# Side-chain recognition between a minibinder and a GNAT family N-acetyltransferase

The target is a GNAT family N-acetyltransferase, one of a group of enzymes that transfer acetyl groups from acetyl-CoA to amines. Its binding site combines helix and strand surfaces with surrounding loops, and presents aliphatic, aromatic and acidic side chains to an 81-residue helical minibinder.

Target sequence: MAAFPEERFPSAGRRADQAFFADRADRPLTLRGVTVADLPELLRVDREAFPEEPYPLVVLRQLVDIHGDRILVLDDGEGLLGYVVFVNTSDGYVSWIMSLAVTPHLQGRGLGRRLMAEALRRLRTDHVHQVRLTVEPTNAAAIMLYRSLGFSSEEGVEKDYFGPGEDRLIMTLGM

Starting binder sequence: MSSSSSSSSSSDRTFRALLRRLFRMLRPLLDERRRNGLSAEDALARFRREFGPYAAGSEEDRRAFRRLLRIFFMLLFIYFS

Computed backbone of the complex, before any changes:
Amino acid sequence: MAAFPEERFPSAGRRADQAFFADRADRPLTLRGVTVADLPELLRVDREAFPEEPYPLVVLRQLVDIHGDRILVLDDGEGLLGYVVFVNTSDGYVSWIMSLAVTPHLQGRGLGRRLMAEALRRLRTDHVHQVRLTVEPTNAAAIMLYRSLGFSSEEGVEKDYFGPGEDRLIMTLGM
Amino acid sequence: MSSSSSSSSSSDRTFRALLRRLFRMLRPLLDERRRNGLSAEDALARFRREFGPYAAGSEEDRRAFRRLLRIFFMLLFIYFS
């Protein structure tokens, strides 16, 4: 279920913290590498984006410790608004977008696109030949975003990719 | 154990049991990767074999499986990339 893109889109119901995020929507944004100091905010953003499937803190800590240079965060000066994880295969020619999370309260600002575009720019600089990701076939908005970035779905839908009923569309970008 | 508490705690109990099994499976997988170059695809296939049946189980099983799957996929990339 690498369902990372599915939960950055609007969900029903707004809470009092939506007023807080509205204030933050007007702040300048910094797109930068993650640091260990970011772990509390990384956890919060992950829980907001994936409330039914959050990463445990230990998993996020291991991710930052081992692959910190493959994690970009979007920072508004008060906290994180999103993150993206991209991990290269051992030969260095293929990279996977493993997770993309954006706070659901700041929809319509293209935050996911900004994170992805910067990740892709860095991967081109690293001489990666191909970028891959999985997405639920019913997540039309995520699929449209990835197509707008140049991803295609020529491999089609992989039925039961992660187990019975866990279908995934594999999308690929040539570089 | 499910006799009196058939609330959401049942799904959490299932998830915690699956997570313990996943972490017990993790060390042998990493040892095999070190010794024999076990691929990420082979590790995923083992995950599917061990835990895949929960994706077709009860609603509680499916919820627990989705939580476990997201964790496993990230662990796979943390250690197998």

The structures and binding effects described here all come from prediction rather than measurement. Every edit is made in the binder, and each trial is compared with the incumbent, the best design up to that point.

1. Isoleucine in place of Ala55, in helix 2, is predicted to be neutral. Alanine rests against target Pro164, and isoleucine reaches the adjacent Gly163 as well. The extra contact with this loop brings no evident gain, so alanine stays.

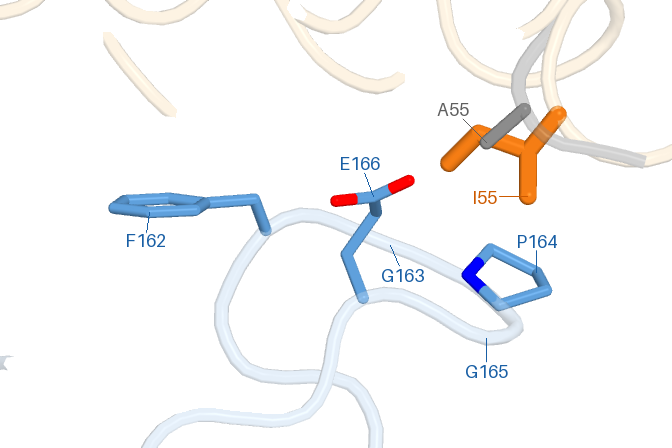
Isoleucine in place of Ala55 near target Gly163 and Pro164, with the old side chain gray, the new one orange and target residues blue. Dashes in these pictures mark polar contacts in a single prediction; the discussion ignores those that don't recur across predictions.

2. Threonine in place of Arg66, in helix 3, is predicted to be tolerated, leaving the incumbent unchanged. Arginine forms salt bridges with target Glu136 and Glu166, whereas threonine only lies against Glu166. A new bridge from binder Arg70 to target Glu53, among other small rearrangements, may offset the loss.

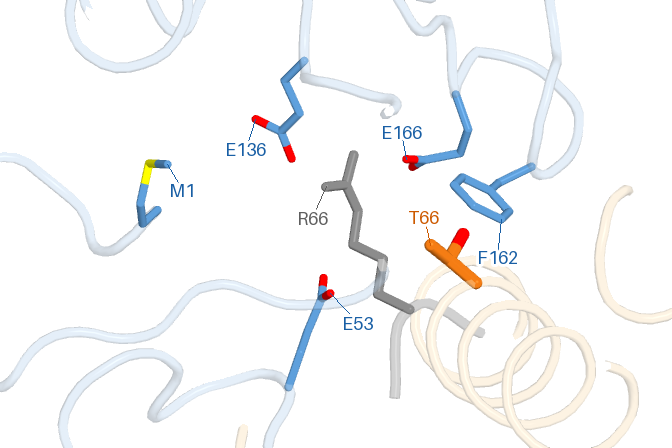
Threonine in place of Arg66, with target Glu53, Glu136 and Glu166.

3. With arginine in place of Tyr79, at the end of helix 3, the modelled interaction gets much weaker. Tyrosine hydrogen-bonds to target Gln62 and leans on Ile66, but the variant has no reliable pose. A flexible, charged chain is probably a poor substitute for a ring offering both a nonpolar face and a hydroxyl.

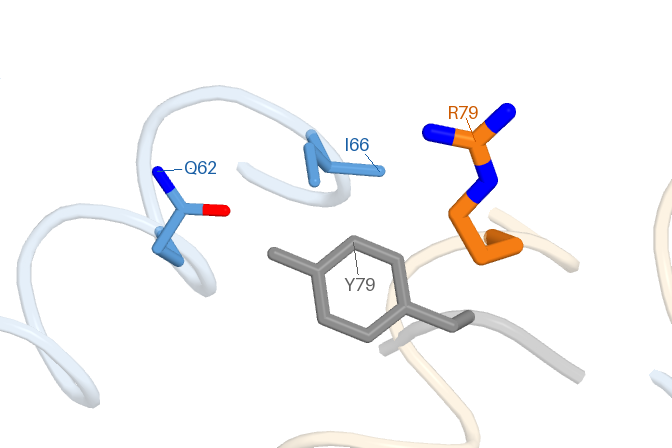
Arginine in place of Tyr79, laid onto the earlier design's pose beside target Gln62 and Ile66.

4. Phenylalanine in place of Arg70, midway along helix 3, is predicted to be strongly deleterious. Arginine pairs with target Asp46, hydrogen-bonds to the Glu53 backbone and lies against Phe50 and Tyr55. The variant cannot be placed with confidence. A phenyl ring might suit the aromatic neighbours, but it supplies neither charge nor hydrogen bonds.

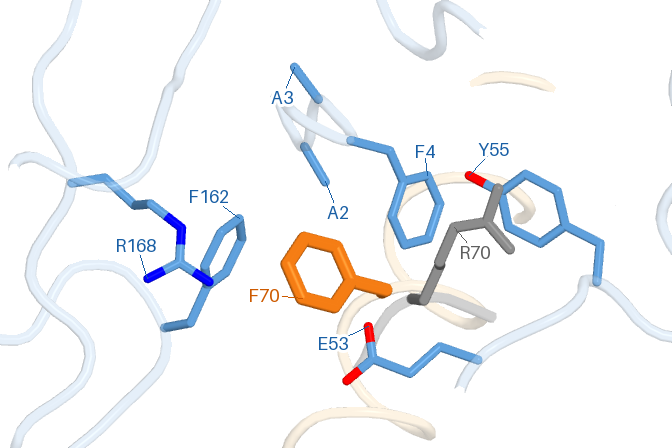
Phenylalanine in place of Arg70, with target Glu53, Tyr55 and Phe162.

5. Histidine in place of Arg48 in helix 2, together with phenylalanine in place of Ile71 in helix 3, ranks far lower. In the incumbent, Arg48 hydrogen-bonds to the backbone of target Tyr161 and Ile71 meets target Pro56. The variant's pose is uncertain. Shorter reach at 48 or crowding at 71 could be responsible, and the trial cannot separate them.

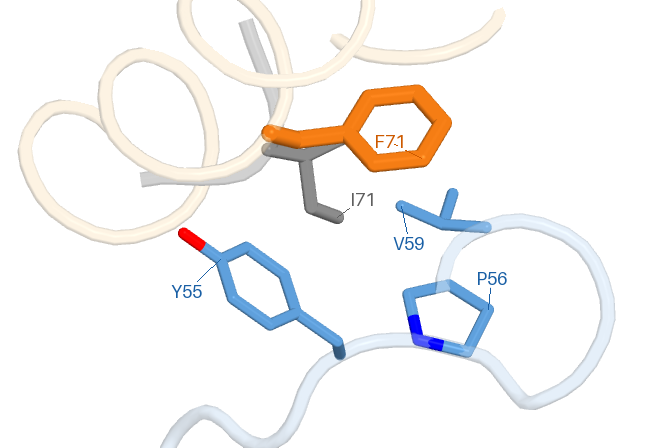
Phenylalanine in place of Ile71, with target Tyr55, Pro56 and Val59.

6. Arginine in place of Met74, in helix 3, is predicted to destabilize the complex severely. Methionine nestles among target Tyr55, Val59 and Leu63, and no dependable pose emerges once it is replaced. The likely reason is the cost of burying a charge among nonpolar groups.

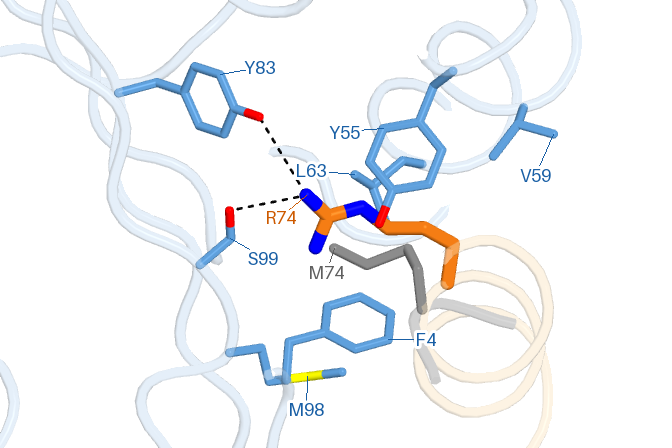
Arginine in place of Met74, with target Tyr55, Val59 and Leu63.

7. Glutamate in place of Arg70 is predicted to be highly damaging. The variant has no well-defined binding mode. Glutamate cannot donate arginine's hydrogen bond to the target Glu53 backbone, and would bring negative charge toward target Asp46, so both lost attraction and added repulsion are plausible.

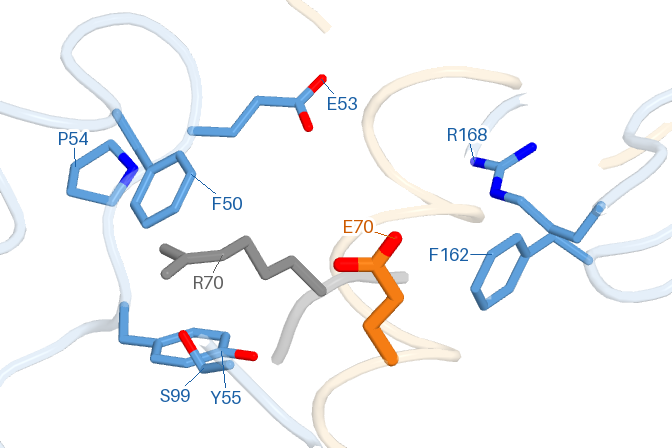
Glutamate in place of Arg70, with target Phe50, Glu53 and Tyr55.

8. Serine in place of Ile78, late in helix 3, ranks about level with the incumbent and is not kept. Isoleucine covers target Gln62, Leu63 and Ile66, and its backbone hydrogen-bonds to His67. Serine gives up that nonpolar coverage but touches and hydrogen-bonds to His67. Elsewhere, binder Arg48 gains contact with target Phe162, and binder Arg66 pairs with target Glu53 while nearing the like-charged Arg168. Bulk at 78 appears dispensable.

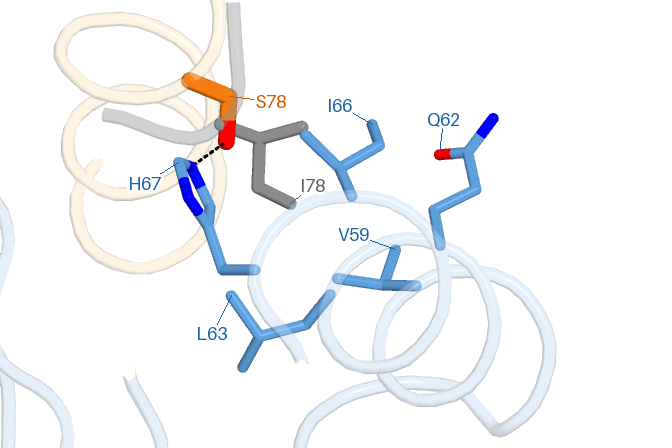
Serine in place of Ile78, with target Gln62, Leu63, Ile66 and His67.

9. Phenylalanine in place of Leu75, in helix 3, makes the modelled interaction far weaker. Leucine only grazes target Val59, yet the variant finds no convincing pose. So slight a contact does not explain the loss, although a rigid ring might crowd the interface or disturb the binder's own fold.

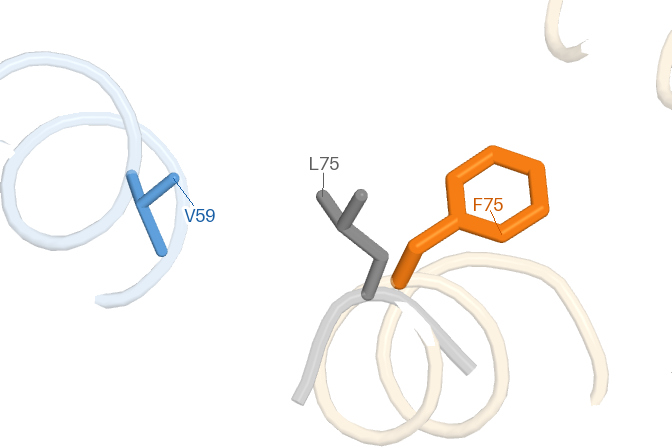
Phenylalanine in place of Leu75, beside target Val59.

10. Tyrosine in place of Phe65 and tyrosine in place of Phe73, both in helix 3, are together predicted to be beneficial, and the variant becomes the incumbent. Position 65 loses its contact with target Glu166 and finds no lasting partner. Position 73 keeps target Phe162 but leaves Ala2 and Met98. The pose shifts, bringing binder Phe23 onto target Val58 and binder Tyr79 against target Gln62. Binder Arg70 parts from target Asp46 and Phe50, and binder Arg48 loses its hydrogen bond. These mixed changes do not clearly explain the gain, and neither edit can be credited alone.

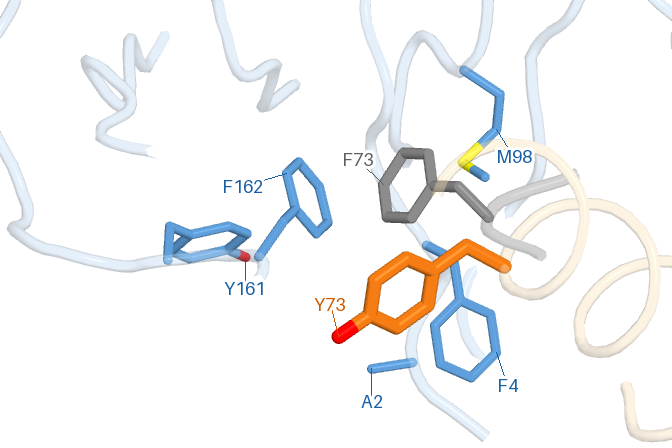
Tyrosine in place of Phe73, with target Ala2, Met98 and Phe162.

11. Alanine in place of Phe77, in helix 3, ranks higher and is carried forward. The ring touches target Leu63, His67, Val87 and Met98. Alanine still meets Val87 and Met98 and preserves the backbone hydrogen bond to His67, while binder Arg70 gains contact with target Glu53. A methyl group may let the helix seat more comfortably against the target's strands.

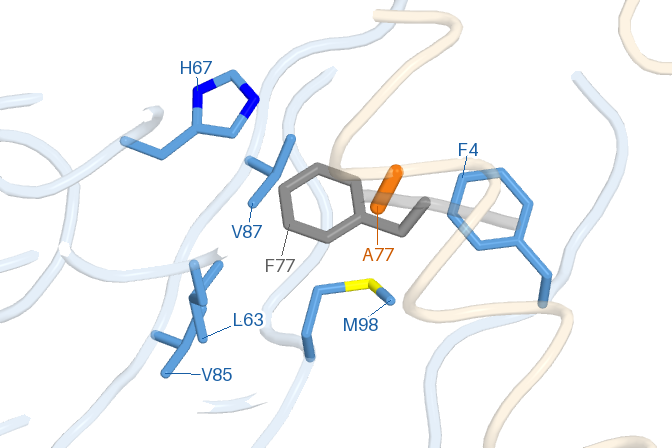
Alanine in place of Phe77, with target Leu63, His67, Val87 and Met98.

12. Leucine in place of Arg67, in helix 3, is predicted to be deleterious. Both side chains lie against target Glu53, and binder Tyr65 even gains a contact with target Gly163, so the contacts leave the decline unexplained. Arginine may suit this acidic loop through longer-range attraction, and it stays.

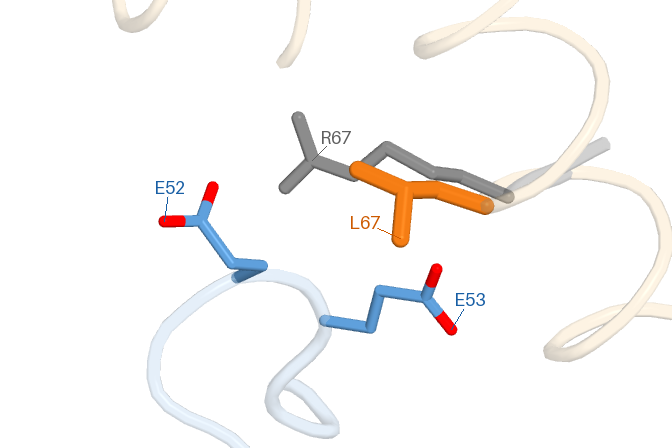
Leucine in place of Arg67, with target Glu52 and Glu53.

13. With tyrosine in place of Arg70, the design ranks far lower. In this incumbent, arginine forms a salt bridge with target Glu53 and touches Phe162, despite lying near target Arg8. Tyrosine keeps only the Phe162 contact. As with phenylalanine and glutamate, the result suggests a need for a long, positively charged side chain, which a hydroxyl on a ring does not meet.

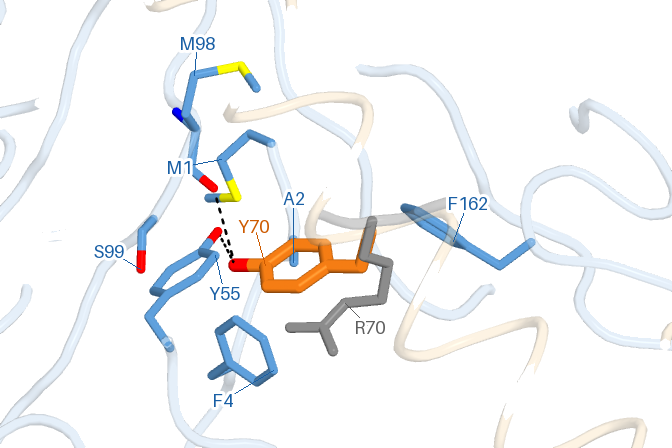
Tyrosine in place of Arg70, with target Tyr55, Ser99 and Phe162.

14. Alanine in place of Ile71 is predicted to stabilize the complex and joins the incumbent. Isoleucine presses on target Pro56, whereas alanine just brushes Pro56 and Val59. Binder Phe15, in helix 1, now reaches target Pro56, and binder Leu75 settles on target Val59. Removing bulk apparently lets neighbouring side chains close in. This fits crowding by phenylalanine in trial 5, without proving it.

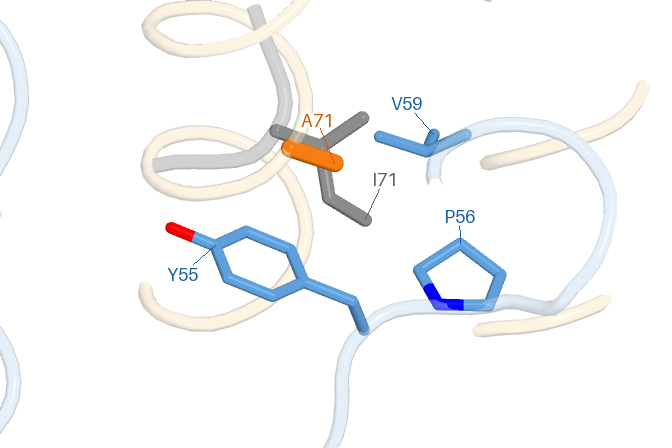
Alanine in place of Ile71, with target Tyr55, Pro56 and Val59.

15. Glutamine in place of Arg63 and glutamine in place of Met74, both in helix 3, are jointly predicted to be very damaging. In the incumbent, Arg63 pairs with target Glu52, and Met74 sits among target Tyr55, Val59, Leu63 and Met98. The variant yields no trustworthy pose. A polar amide in that nonpolar cluster would echo trial 6, but the missing salt bridge may also contribute.

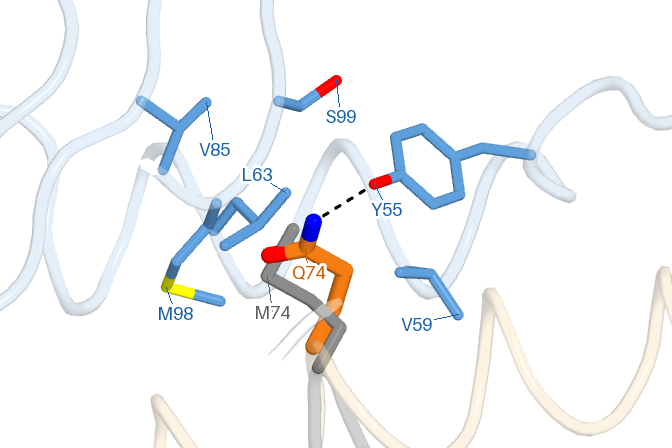
Glutamine in place of Met74, with target Tyr55, Val59, Leu63 and Met98.

16. With leucine in place of Tyr73, the modelled interaction gets stronger, and this variant takes over as incumbent. Tyrosine touches target Tyr161 and Phe162 and hydrogen-bonds to the Tyr161 backbone. Leucine touches only Phe162, but binder Leu44 and Arg48 now gather on that ring too, and binder Tyr65 hydrogen-bonds to its backbone. Binder Arg70 loses salt bridges to target Glu6 and Glu53, along with its unfavorable approach to Arg8. The smaller side chain may let the binder enclose Phe162 more fully.

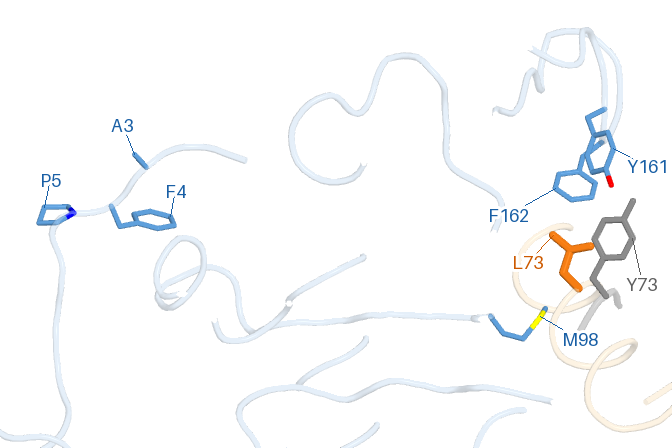
Leucine in place of Tyr73, with target Met98, Tyr161 and Phe162.

17. Isoleucine in place of Arg48 is predicted to be neutral, and arginine is retained. Both lie against target Phe162, with isoleucine also touching Gly163. In this pose, position 48 seems to contribute nonpolar surface more than charge.

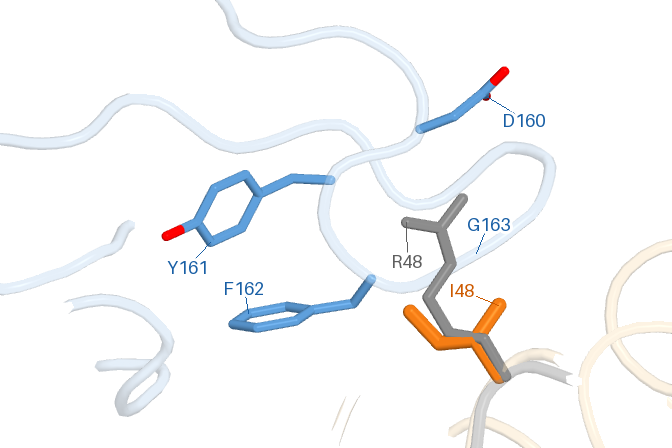
Isoleucine in place of Arg48, with target Phe162 and Gly163.

The best design overall is the incumbent from trial 16, which differs from the start at Tyr65, Ala71, Leu73 and Ala77. It ranks far higher than the starting binder, and its interface is predicted with confidence.

Final binder sequence: MSSSSSSSSSSDRTFRALLRRLFRMLRPLLDERRRNGLSAEDALARFRREFGPYAAGSEEDRRAYRRLLRAFLMLLAIYFS

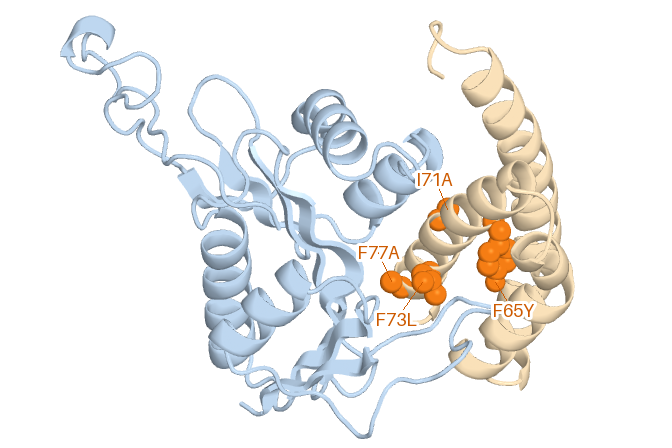
The final complex, with the target pale blue, the binder pale orange and side chains that differ from the start shown as orange spheres.

The predictions favor a binder whose third helix carries most of the interface, with arginine at 70 and methionine at 74. In the final model, binder Arg70 pairs with target Asp46, lies against Phe50 and Tyr55, and hydrogen-bonds to Tyr83, Ser99 and the Glu53 backbone. Binder Met74 fills the nonpolar patch formed by target Tyr55, Val59, Leu63, Val85 and Met98.

Around these, the models prefer modest side chains: alanine at 71 over target Pro56, alanine at 77 over target Val87 and Met98, leucine at 73 against target Phe162, and leucine at 75 against target Val59. Arginine at 67 suits the target's acidic loop, and tyrosine at 79 suits target Gln62 and Ile66. Binder positions 48, 55, 66 and 78 each tolerate a quite different residue.

The predictions argue against aromatic or acidic residues at 70, arginine at 74 or 79, phenylalanine at 75 and leucine at 67. They also caution against adding bulk simply to gain contacts, since smaller side chains rank higher at 71, 73 and 77.